# Reading an antibody interface on a sulfite reductase subunit, one mutation at a time

## The starting design and how it sits

The target is the gamma subunit of a dissimilatory-type sulfite reductase from *Lawsonia intracellularis*; the sequence used may be one domain of it. The binder is an antibody Fv, a heavy variable domain (H:) paired with a light one (L:). Structures and binding outcomes here are all computed; none was measured in a laboratory.

Target sequence: MAEVIYKGKNFEVDEDGFLLNFENWGPEWVDYVKESEGISEVTDAHRKIIEFLQDYYKKNGIAPMVRIISKNTGYKLKEIYEFFPSGPGKGACRMAGLPKPTGCV

Starting design: VH: QVQLQESGPGLVKPSETLSLTCTVSGGSITGIHPFWTWIRQSPGKGLEWIGHIGFNENTVYNPSLKSRLTISIDTSKTQFSLKLSSVTAADTAIYYCVREHYKDDTAIWGQGTMVTVSS VL: DIQMTQSPSSLSASVGDRVTITCQASQDIDDDLNWYQQKPGKAPKLLIYDATKLQTGVPSRFSGSGSGTDFTFTISSLQPEDIATYFCQHTYTEIKAFGGGTKVEIK

Backbone model:
Amino acid sequence: MAEVIYKGKNFEVDEDGFLLNFENWGPEWVDYVKESEGISEVTDAHRKIIEFLQDYYKKNGIAPMVRIISKNTGYKLKEIYEFFPSGPGKGACRMAGLPKPTGCV
Amino acid sequence: QVQLQESGPGLVKPSETLSLTCTVSGGSITGIHPFWTWIRQSPGKGLEWIGHIGFNENTVYNPSLKSRLTISIDTSKTQFSLKLSSVTAADTAIYYCVREHYKDDTAIWGQGTMVTVSS
Amino acid sequence: DIQMTQSPSSLSASVGDRVTITCQASQDIDDDLNWYQQKPGKAPKLLIYDATKLQTGVPSRFSGSGSGTDFTFTISSLQPEDIATYFCQHTYTEIKAFGGGTKVEIK
């Protein structure tokens, strides 16, 4: 367990850097992950994927498989990697404030 | 431009660890889009995708090999590597390192290196 | 896991013949399929990506078609330099898989 302080806001994270408390998710968390992932700008494509991930997790209690992300957002796997270079788990799920996926990504 | 070259022992004894290195020249290994991939080819199984390492050391392994497999990257040496533990004759193959790139659908292959598992 | 079933395993044809190779995926993979050529003693070379798109520098006699589960690779007029083994590969998931290959020989 660790803490991240970013622009005056405190985030508790697991050993792999995933947000522990979703109530702390917000623009500062997205901005922090953007910088740590080398993403130059958070675009509408990023937001569409993030919103889908959050909605899916809220309804199902687990992160969606990549194929489910692709079918519901219209982005192919290679486009998801273009938007999130660390991939759908370490990149997209982390920015969305979801806990570390355990094999569903 | 970018070239990949496999190196390592050509003969490995059963139960030991197979260890290979891929040296990347004519380009960078620190890019955010490339995947650094291992693929092997054997008479019994044909072409088999082993796994890759990408940005932030994101690794993806073939489930059939995952328990014995480590892929790592050394940016200071411009290299990435394969370690496969507890080898058997079934691991005898030509091993290729490959640079894949989702964004531009390219694949750059090394020449391949033969690894024989035999006592 | 997605299995790729490629047929035939080998074929023999004359120079100038049309050659057709098929690949079947165990589930729908959209158009996320590559075709590789491997000449003896060489690493595989990508010819076709996304089922139908020709890689730069690949002769126009090579083509690919299909989507979903059934895919076809065609050499419109076989040349002597096309002696090789051809492989399909899906890229639909993070775990990649190849077909068993088709060895193409000249009669």

Residues are numbered sequentially along each chain. The heavy chain covered target Pro85 and Ser86. H:Ile32 (CDR-H1) and H:Phe55 (CDR-H2) packed against Pro85, with H:Phe55 also touching Glu37. H:Asn56 and H:Asn58 (CDR-H2) formed hydrogen bonds around Glu37, Ser86 and Lys90. H:Phe35 (CDR-H1) and H:Tyr102 (CDR-H3) packed on target Tyr81.

Acidic side chains faced the target's lysines: L:Asp31 and L:Asp32 (CDR-L1) paired with Lys76, while L:Asp50 (CDR-L2) and H:Asp105 (CDR-H3) paired with Lys78. In CDR-L3, L:Tyr92 packed on Arg67, and L:Glu94 met Leu77 and Tyr81.

Each variant below carried one mutation and was compared with the incumbent, the best design up to that point.

## Variant 1: H:N56D

H:N56D was predicted to bind far more weakly, so the starting design remained the incumbent. H:Asn56 had hydrogen-bonded through its side chain to target Glu37 and Ser86, and through its backbone to Lys90. With aspartate, the model found no pose it could trust. Asparagine and aspartate are nearly the same size, so the new negative charge close to Glu37 is the likely problem.

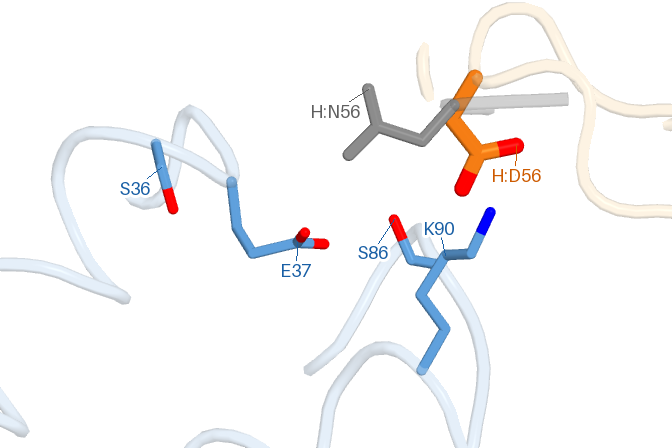
Close-up of H:N56D laid onto the earlier design's pose, near target Ser36, Glu37, Ser86 and Lys90; the old side chain is gray, the new one orange and the target's residues blue. These views use one predicted model apiece and draw its polar contacts as dashes; a bond that most other predictions lack is treated as absent in the text.

## Variant 2: H:F55E

By the score, H:F55E was far inferior, and the incumbent stood. H:Phe55, in CDR-H2, had packed on target Glu37 and Pro85. Its glutamate replacement left the model without a dependable pose. The mutation removed an aromatic ring from beside a proline and put a negative charge near Glu37; either change could plausibly have hurt.

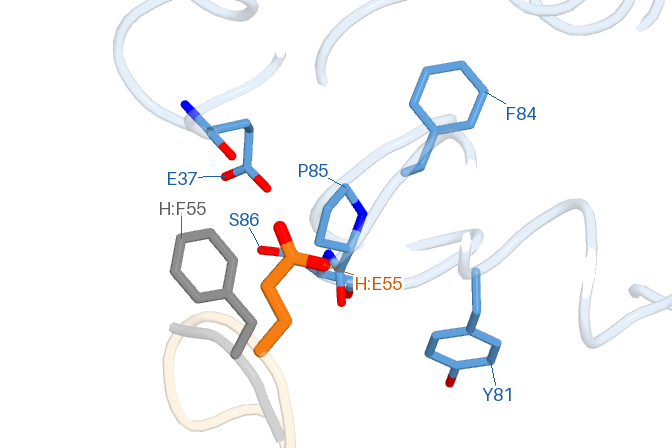
Close-up of H:F55E laid onto the earlier design's pose, near target Glu37, Phe84, Pro85 and Ser86.

## Variant 3: H:N58Y

H:N58Y ranked worse than the incumbent and was set aside. H:Asn58, in CDR-H2, had packed on target Ser86 and used its side chain to hydrogen-bond to that residue's backbone. Tyrosine packed more widely, on Tyr81, Ser86, Gly87 and Pro88, but the hydrogen bond was gone. Broader contact evidently did not make up for the change, perhaps because a compact polar group suits this spot better than a bulky ring.

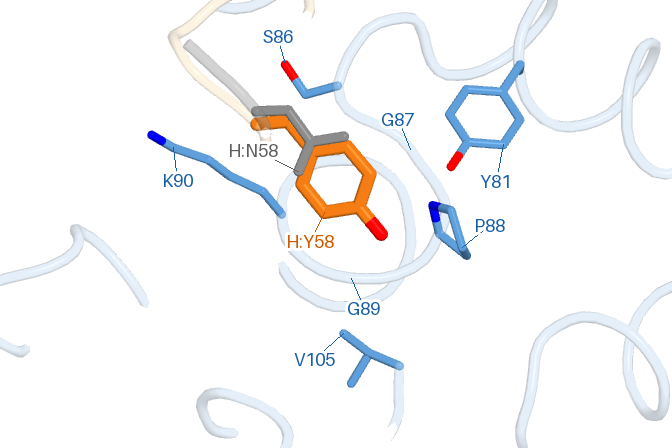
Close-up of H:N58Y among target Tyr81, Ser86, Gly87, Pro88 and Lys90.

## Variant 4: H:F35L

H:F35L was predicted to improve binding and became the new incumbent. This CDR-H1 residue packed on target Tyr81 both before and after. Elsewhere, H:Tyr102 gained a side-chain hydrogen bond to the backbone of Tyr81 and packing on Glu82. Leucine is smaller than phenylalanine yet still nonpolar, so it may have kept the useful contact while giving its surroundings more room.

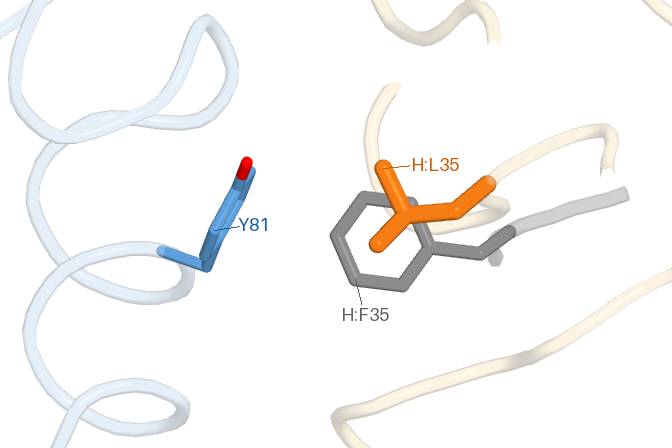
Close-up of H:F35L beside target Tyr81.

## Variant 5: H:F55S

H:F55S was predicted to impair binding severely, and the incumbent, now carrying H:F35L, was kept. There H:Phe55 packed on target Glu37 and Pro85, and its backbone hydrogen-bonded to Ser86. Serine held no steady contact with the target. Neighbors shifted too: H:Asn56 lost its hydrogen bonds to the Ser36 backbone and to Lys90, and H:Asn58 lost one to Tyr81, while H:Ile32, H:His33 and H:Asn58 picked up new packing. Serine is small and polar, and like glutamate it cannot replace the phenylalanine's nonpolar ring.

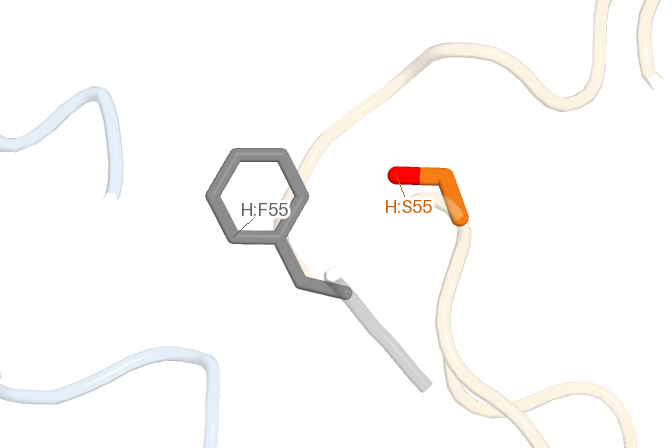
Close-up of H:F55S with the old binder laid onto the new pose; no target residue lies close enough to be drawn.

## Variant 6: H:Y102G

With H:Y102G the design ranked worse, and the incumbent did not change. H:Tyr102, in CDR-H3, had packed on target Tyr81 and Glu82 and hydrogen-bonded to the Tyr81 backbone. Glycine, which has no side chain to offer, only grazed Lys78 and Tyr81. New contacts from H:His33 to Glu82 and from H:Asn56 to Glu37 did not rescue the prediction. Losing the large aromatic side chain is the simplest explanation.

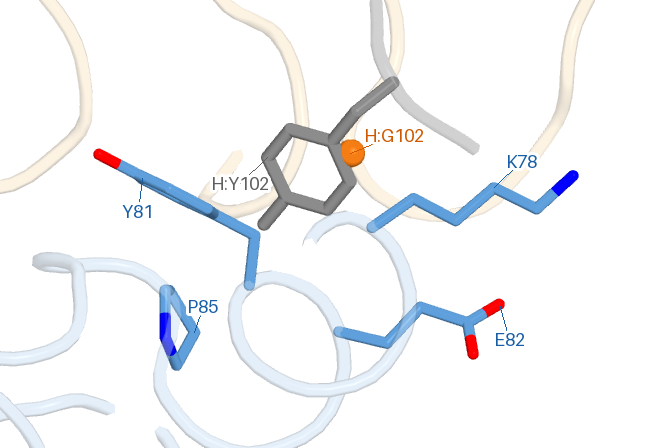
Close-up of H:Y102G near target Lys78, Tyr81, Glu82 and Pro85.

## Variant 7: L:K96Q

L:K96Q was predicted to bind more weakly and was not carried forward. L:Lys96, in CDR-L3, had made only marginal contact with target Leu77, and glutamine made none that lasted. Across the interface, H:Tyr102 lost its hydrogen bond to the Tyr81 backbone and its packing on Glu82. How a change at this edge position would cause that is unclear, and the contacts do not explain the result.

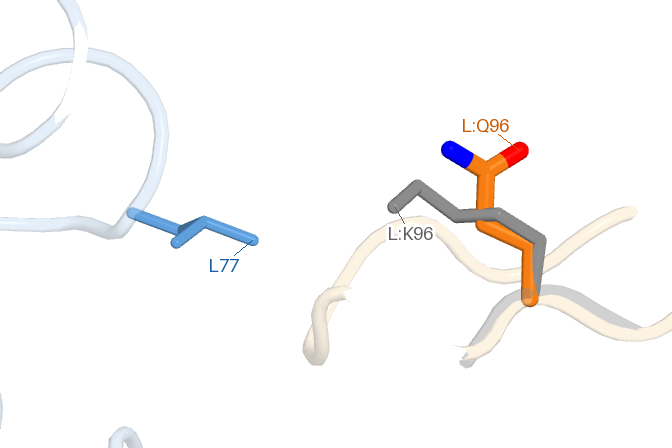
Close-up of L:K96Q near target Leu77.

## Variant 8: H:L35V

H:L35V proved inferior by the score, so leucine stayed at position 35. H:Leu35 had packed on target Tyr81; valine, also nonpolar but shorter, had no steady contact. H:Tyr102 again lost its hydrogen bond to the Tyr81 backbone and its packing on Glu82, while H:His33 and H:Asn56 gained contacts with Glu82 and Glu37. Valine was probably too short to reach Tyr81 well.

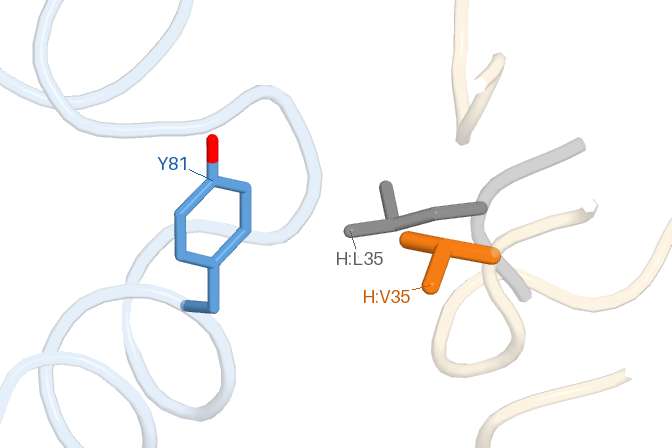
Close-up of H:L35V beside target Tyr81.

## Variant 9: L:D32E

L:D32E made next to no difference to predicted binding, and the incumbent was retained. L:Asp32, in CDR-L1, had formed a salt bridge with target Lys76. Glutamate, one carbon longer, packed on the same lysine without a modelled salt bridge. Both side chains are negatively charged, and keeping that charge near a lysine may be why the swap was tolerated.

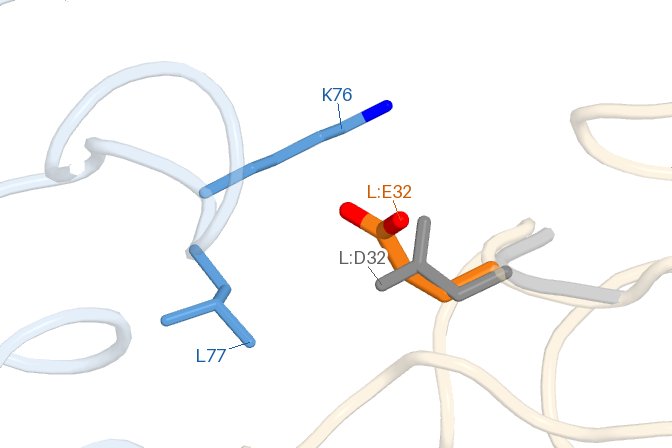
Close-up of L:D32E near target Lys76 and Leu77.

## Variant 10: L:Q27D

L:Q27D was predicted to bind more tightly, and it replaced the incumbent. L:Gln27, in CDR-L1, had been at the fringe of the interface, just brushing target Arg67. Aspartate formed a salt bridge with that arginine, and L:Ile2 began packing on it as well. The attraction between opposite charges offers a direct reason for the gain.

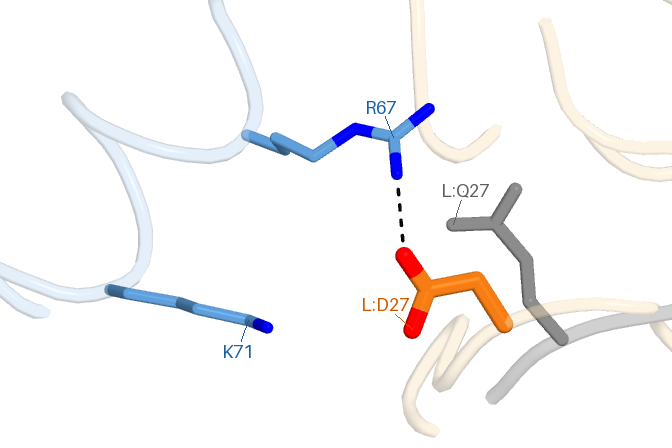
Close-up of L:Q27D near target Arg67 and Lys71.

## Variant 11: H:Y102F

H:Y102F came out level with the incumbent, which kept its place. The mutation removed only the hydroxyl of H:Tyr102. The side-chain hydrogen bond to the Tyr81 backbone disappeared, but packing on target Tyr81 and Glu82 remained. Set beside the glycine variant, this suggests that the aromatic ring matters more here than the hydroxyl.

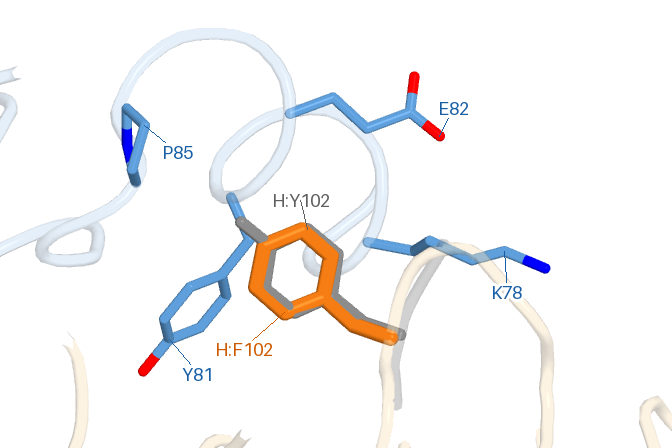
Close-up of H:Y102F near target Lys78, Tyr81, Glu82 and Pro85.

## Variant 12: L:T93F

L:T93F ranked far worse, leaving the incumbent in place. L:Thr93, in CDR-L3, had made slight contact with target Arg67 and Leu77. Phenylalanine packed on Val66 and Arg67, yet L:Ile2 lost its packing on Arg67 and H:His52 lost a hydrogen bond to Tyr81. The bulk of the new ring may have disturbed the surrounding fit, at a cost greater than its own contacts repaid.

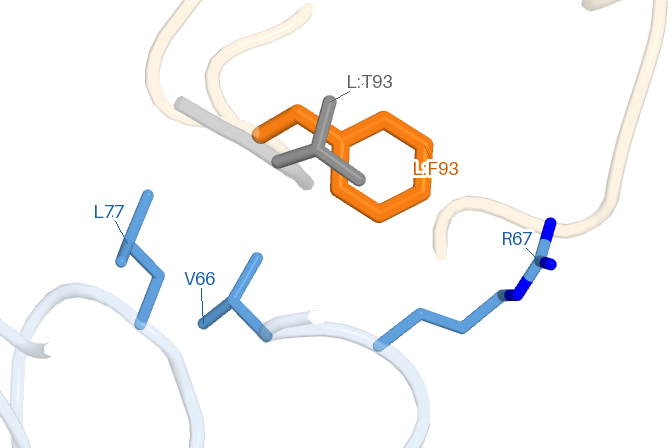
Close-up of L:T93F near target Val66, Arg67 and Leu77.

## Variant 13: H:N56Q

H:N56Q was essentially neutral in the predictions, so asparagine stayed. In the incumbent, H:Asn56 used its side chain to hydrogen-bond to Ser86 and to the backbone of Ser36, and its own backbone to reach Lys90. Glutamine preserved all of these and added a hydrogen bond to Glu37. It is longer but still an uncharged amide, which probably explains why it was accepted.

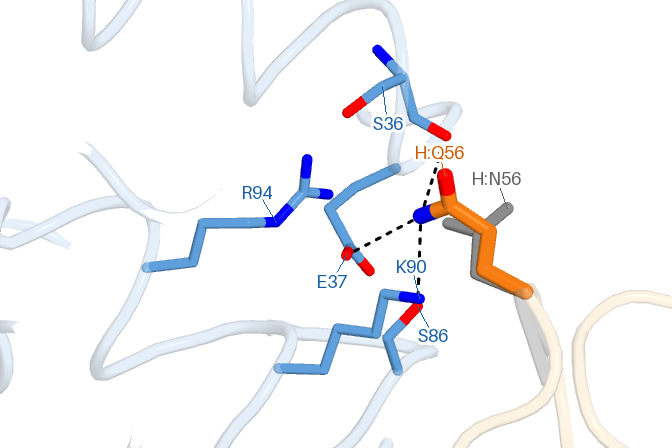
Close-up of H:N56Q among target Ser36, Glu37, Ser86, Lys90 and Arg94.

## Variant 14: H:N56D

H:N56D, now tested in the updated incumbent, was again predicted to bind far more weakly and was dropped. The hydrogen bonds of H:Asn56 to target Ser36, Ser86 and Lys90 could not be compared with new ones, because the model once more gave no reliable pose. Since glutamine was tolerated here, the added negative charge near Glu37 remains the likeliest culprit.

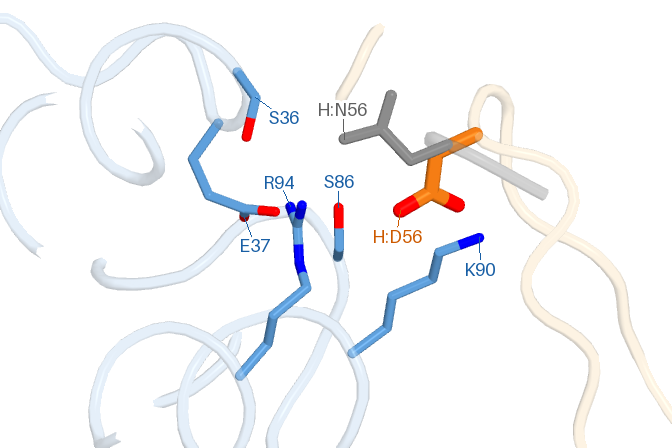
Close-up of H:N56D laid onto the earlier design's pose, near target Ser36, Glu37, Ser86, Lys90 and Arg94.

## Variant 15: L:E94S

L:E94S was predicted to impair binding, and the incumbent held. L:Glu94, in CDR-L3, had packed on target Leu77, Tyr81 and Pro88 and hydrogen-bonded to Tyr81. Serine gave these up for one side-chain hydrogen bond to the Val105 backbone. H:Asn58 also lost a hydrogen bond to Tyr81, and L:Ile2 its packing on Arg67. Serine is probably too small to cover the same surface.

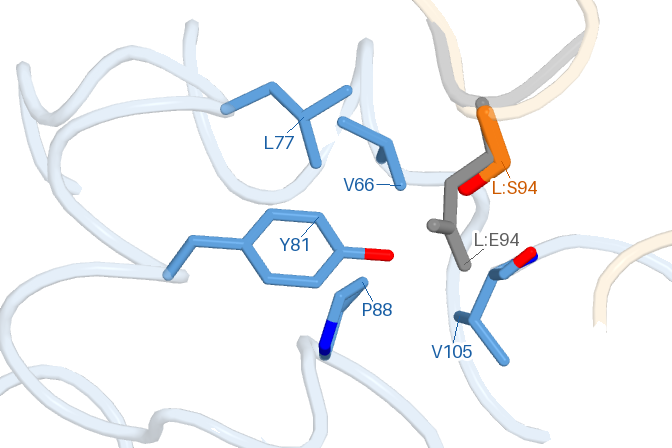
Close-up of L:E94S among target Val66, Leu77, Tyr81, Pro88 and Val105.

## Variant 16: L:E94L

L:E94L fell far behind the incumbent and was discarded. Leucine is similar in length to glutamate but has no charge and cannot form hydrogen bonds through its side chain. The model produced no convincing pose, so the old contacts with target Leu77, Tyr81 and Pro88 have no counterpart to compare. The result suggests that nonpolar bulk alone cannot do this residue's job.

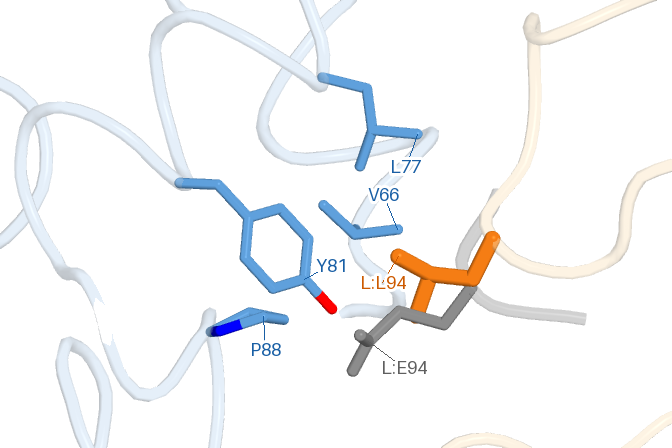
Close-up of L:E94L near target Val66, Leu77, Tyr81 and Pro88.

## Variant 17: L:T93V

L:T93V ranked better and became the incumbent. Valine is close to threonine in size but lacks the hydroxyl. Its contacts stayed slight, touching target Val66, Arg67 and Leu77 where threonine had touched only the last two. A less polar side chain may suit this spot, but so small a change in contacts does not really account for the gain.

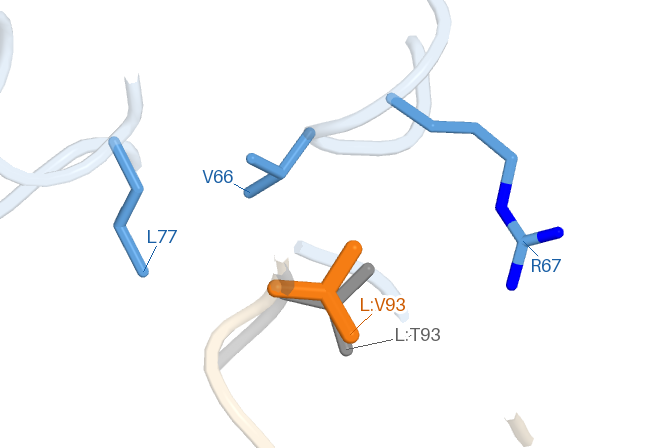
Close-up of L:T93V near target Val66, Arg67 and Leu77.

## Variant 18: H:D105V

H:D105V was predicted to bind more weakly, and the incumbent was unchanged. H:Asp105, in CDR-H3, had formed a salt bridge with target Lys78. Valine is uncharged and kept no steady contact, although H:Lys103 began packing on Glu82. Loss of the charge pairing is the likely reason.

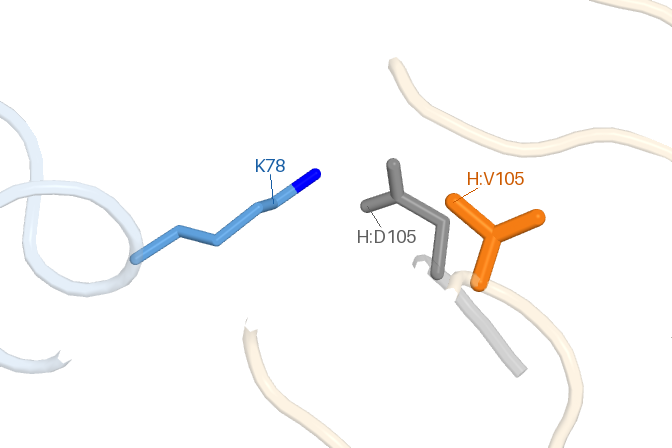
Close-up of H:D105V near target Lys78.

## The final design

The best design combined H:F35L, L:Q27D and L:T93V, and was predicted to bind far more tightly than the starting design. The model was confident of its interface, but whether it binds in reality is unknown.

Final design: VH: QVQLQESGPGLVKPSETLSLTCTVSGGSITGIHPLWTWIRQSPGKGLEWIGHIGFNENTVYNPSLKSRLTISIDTSKTQFSLKLSSVTAADTAIYYCVREHYKDDTAIWGQGTMVTVSS VL: DIQMTQSPSSLSASVGDRVTITCQASDDIDDDLNWYQQKPGKAPKLLIYDATKLQTGVPSRFSGSGSGTDFTFTISSLQPEDIATYFCQHTYVEIKAFGGGTKVEIK

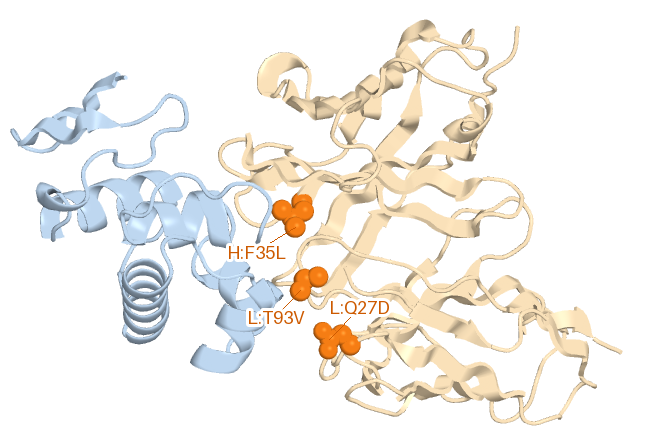
The whole final complex, with the target in pale blue, the binder in pale orange and the side chains that differ from the start as orange spheres.

## What this target wants from a binder

The predictions favor a nonpolar, aromatic anchor at H:55, against target Pro85 and beside Glu37; both glutamate and serine were heavily penalized there. Next to it, H:56 should be an uncharged amide. Asparagine and glutamine scored alike, whereas aspartate failed in two backgrounds. At H:58, compact asparagine was preferred to tyrosine.

Around target Tyr81, H:35 favored leucine over both the larger phenylalanine and the shorter valine. H:102 needed an aromatic ring, with or without its hydroxyl. L:94 favored glutamate, which combines reach with polarity; serine and leucine each lacked one of these.

The target's basic residues call for acids. Aspartate at L:27 facing Arg67 and at H:105 facing Lys78 was supported by direct comparisons, and either acid served at L:32 near Lys76. L:Asp31 and L:Asp50 fit the same pattern but were never varied.

At L:93, small valine was favored and bulky phenylalanine was not. Lysine was preferred to glutamine at L:96, for reasons the contacts leave open. Above all, the predictions warn against adding negative charge near Glu37, and against assuming that more contact means better binding: two larger aromatic replacements, at H:58 and L:93, packed more widely and still ranked worse.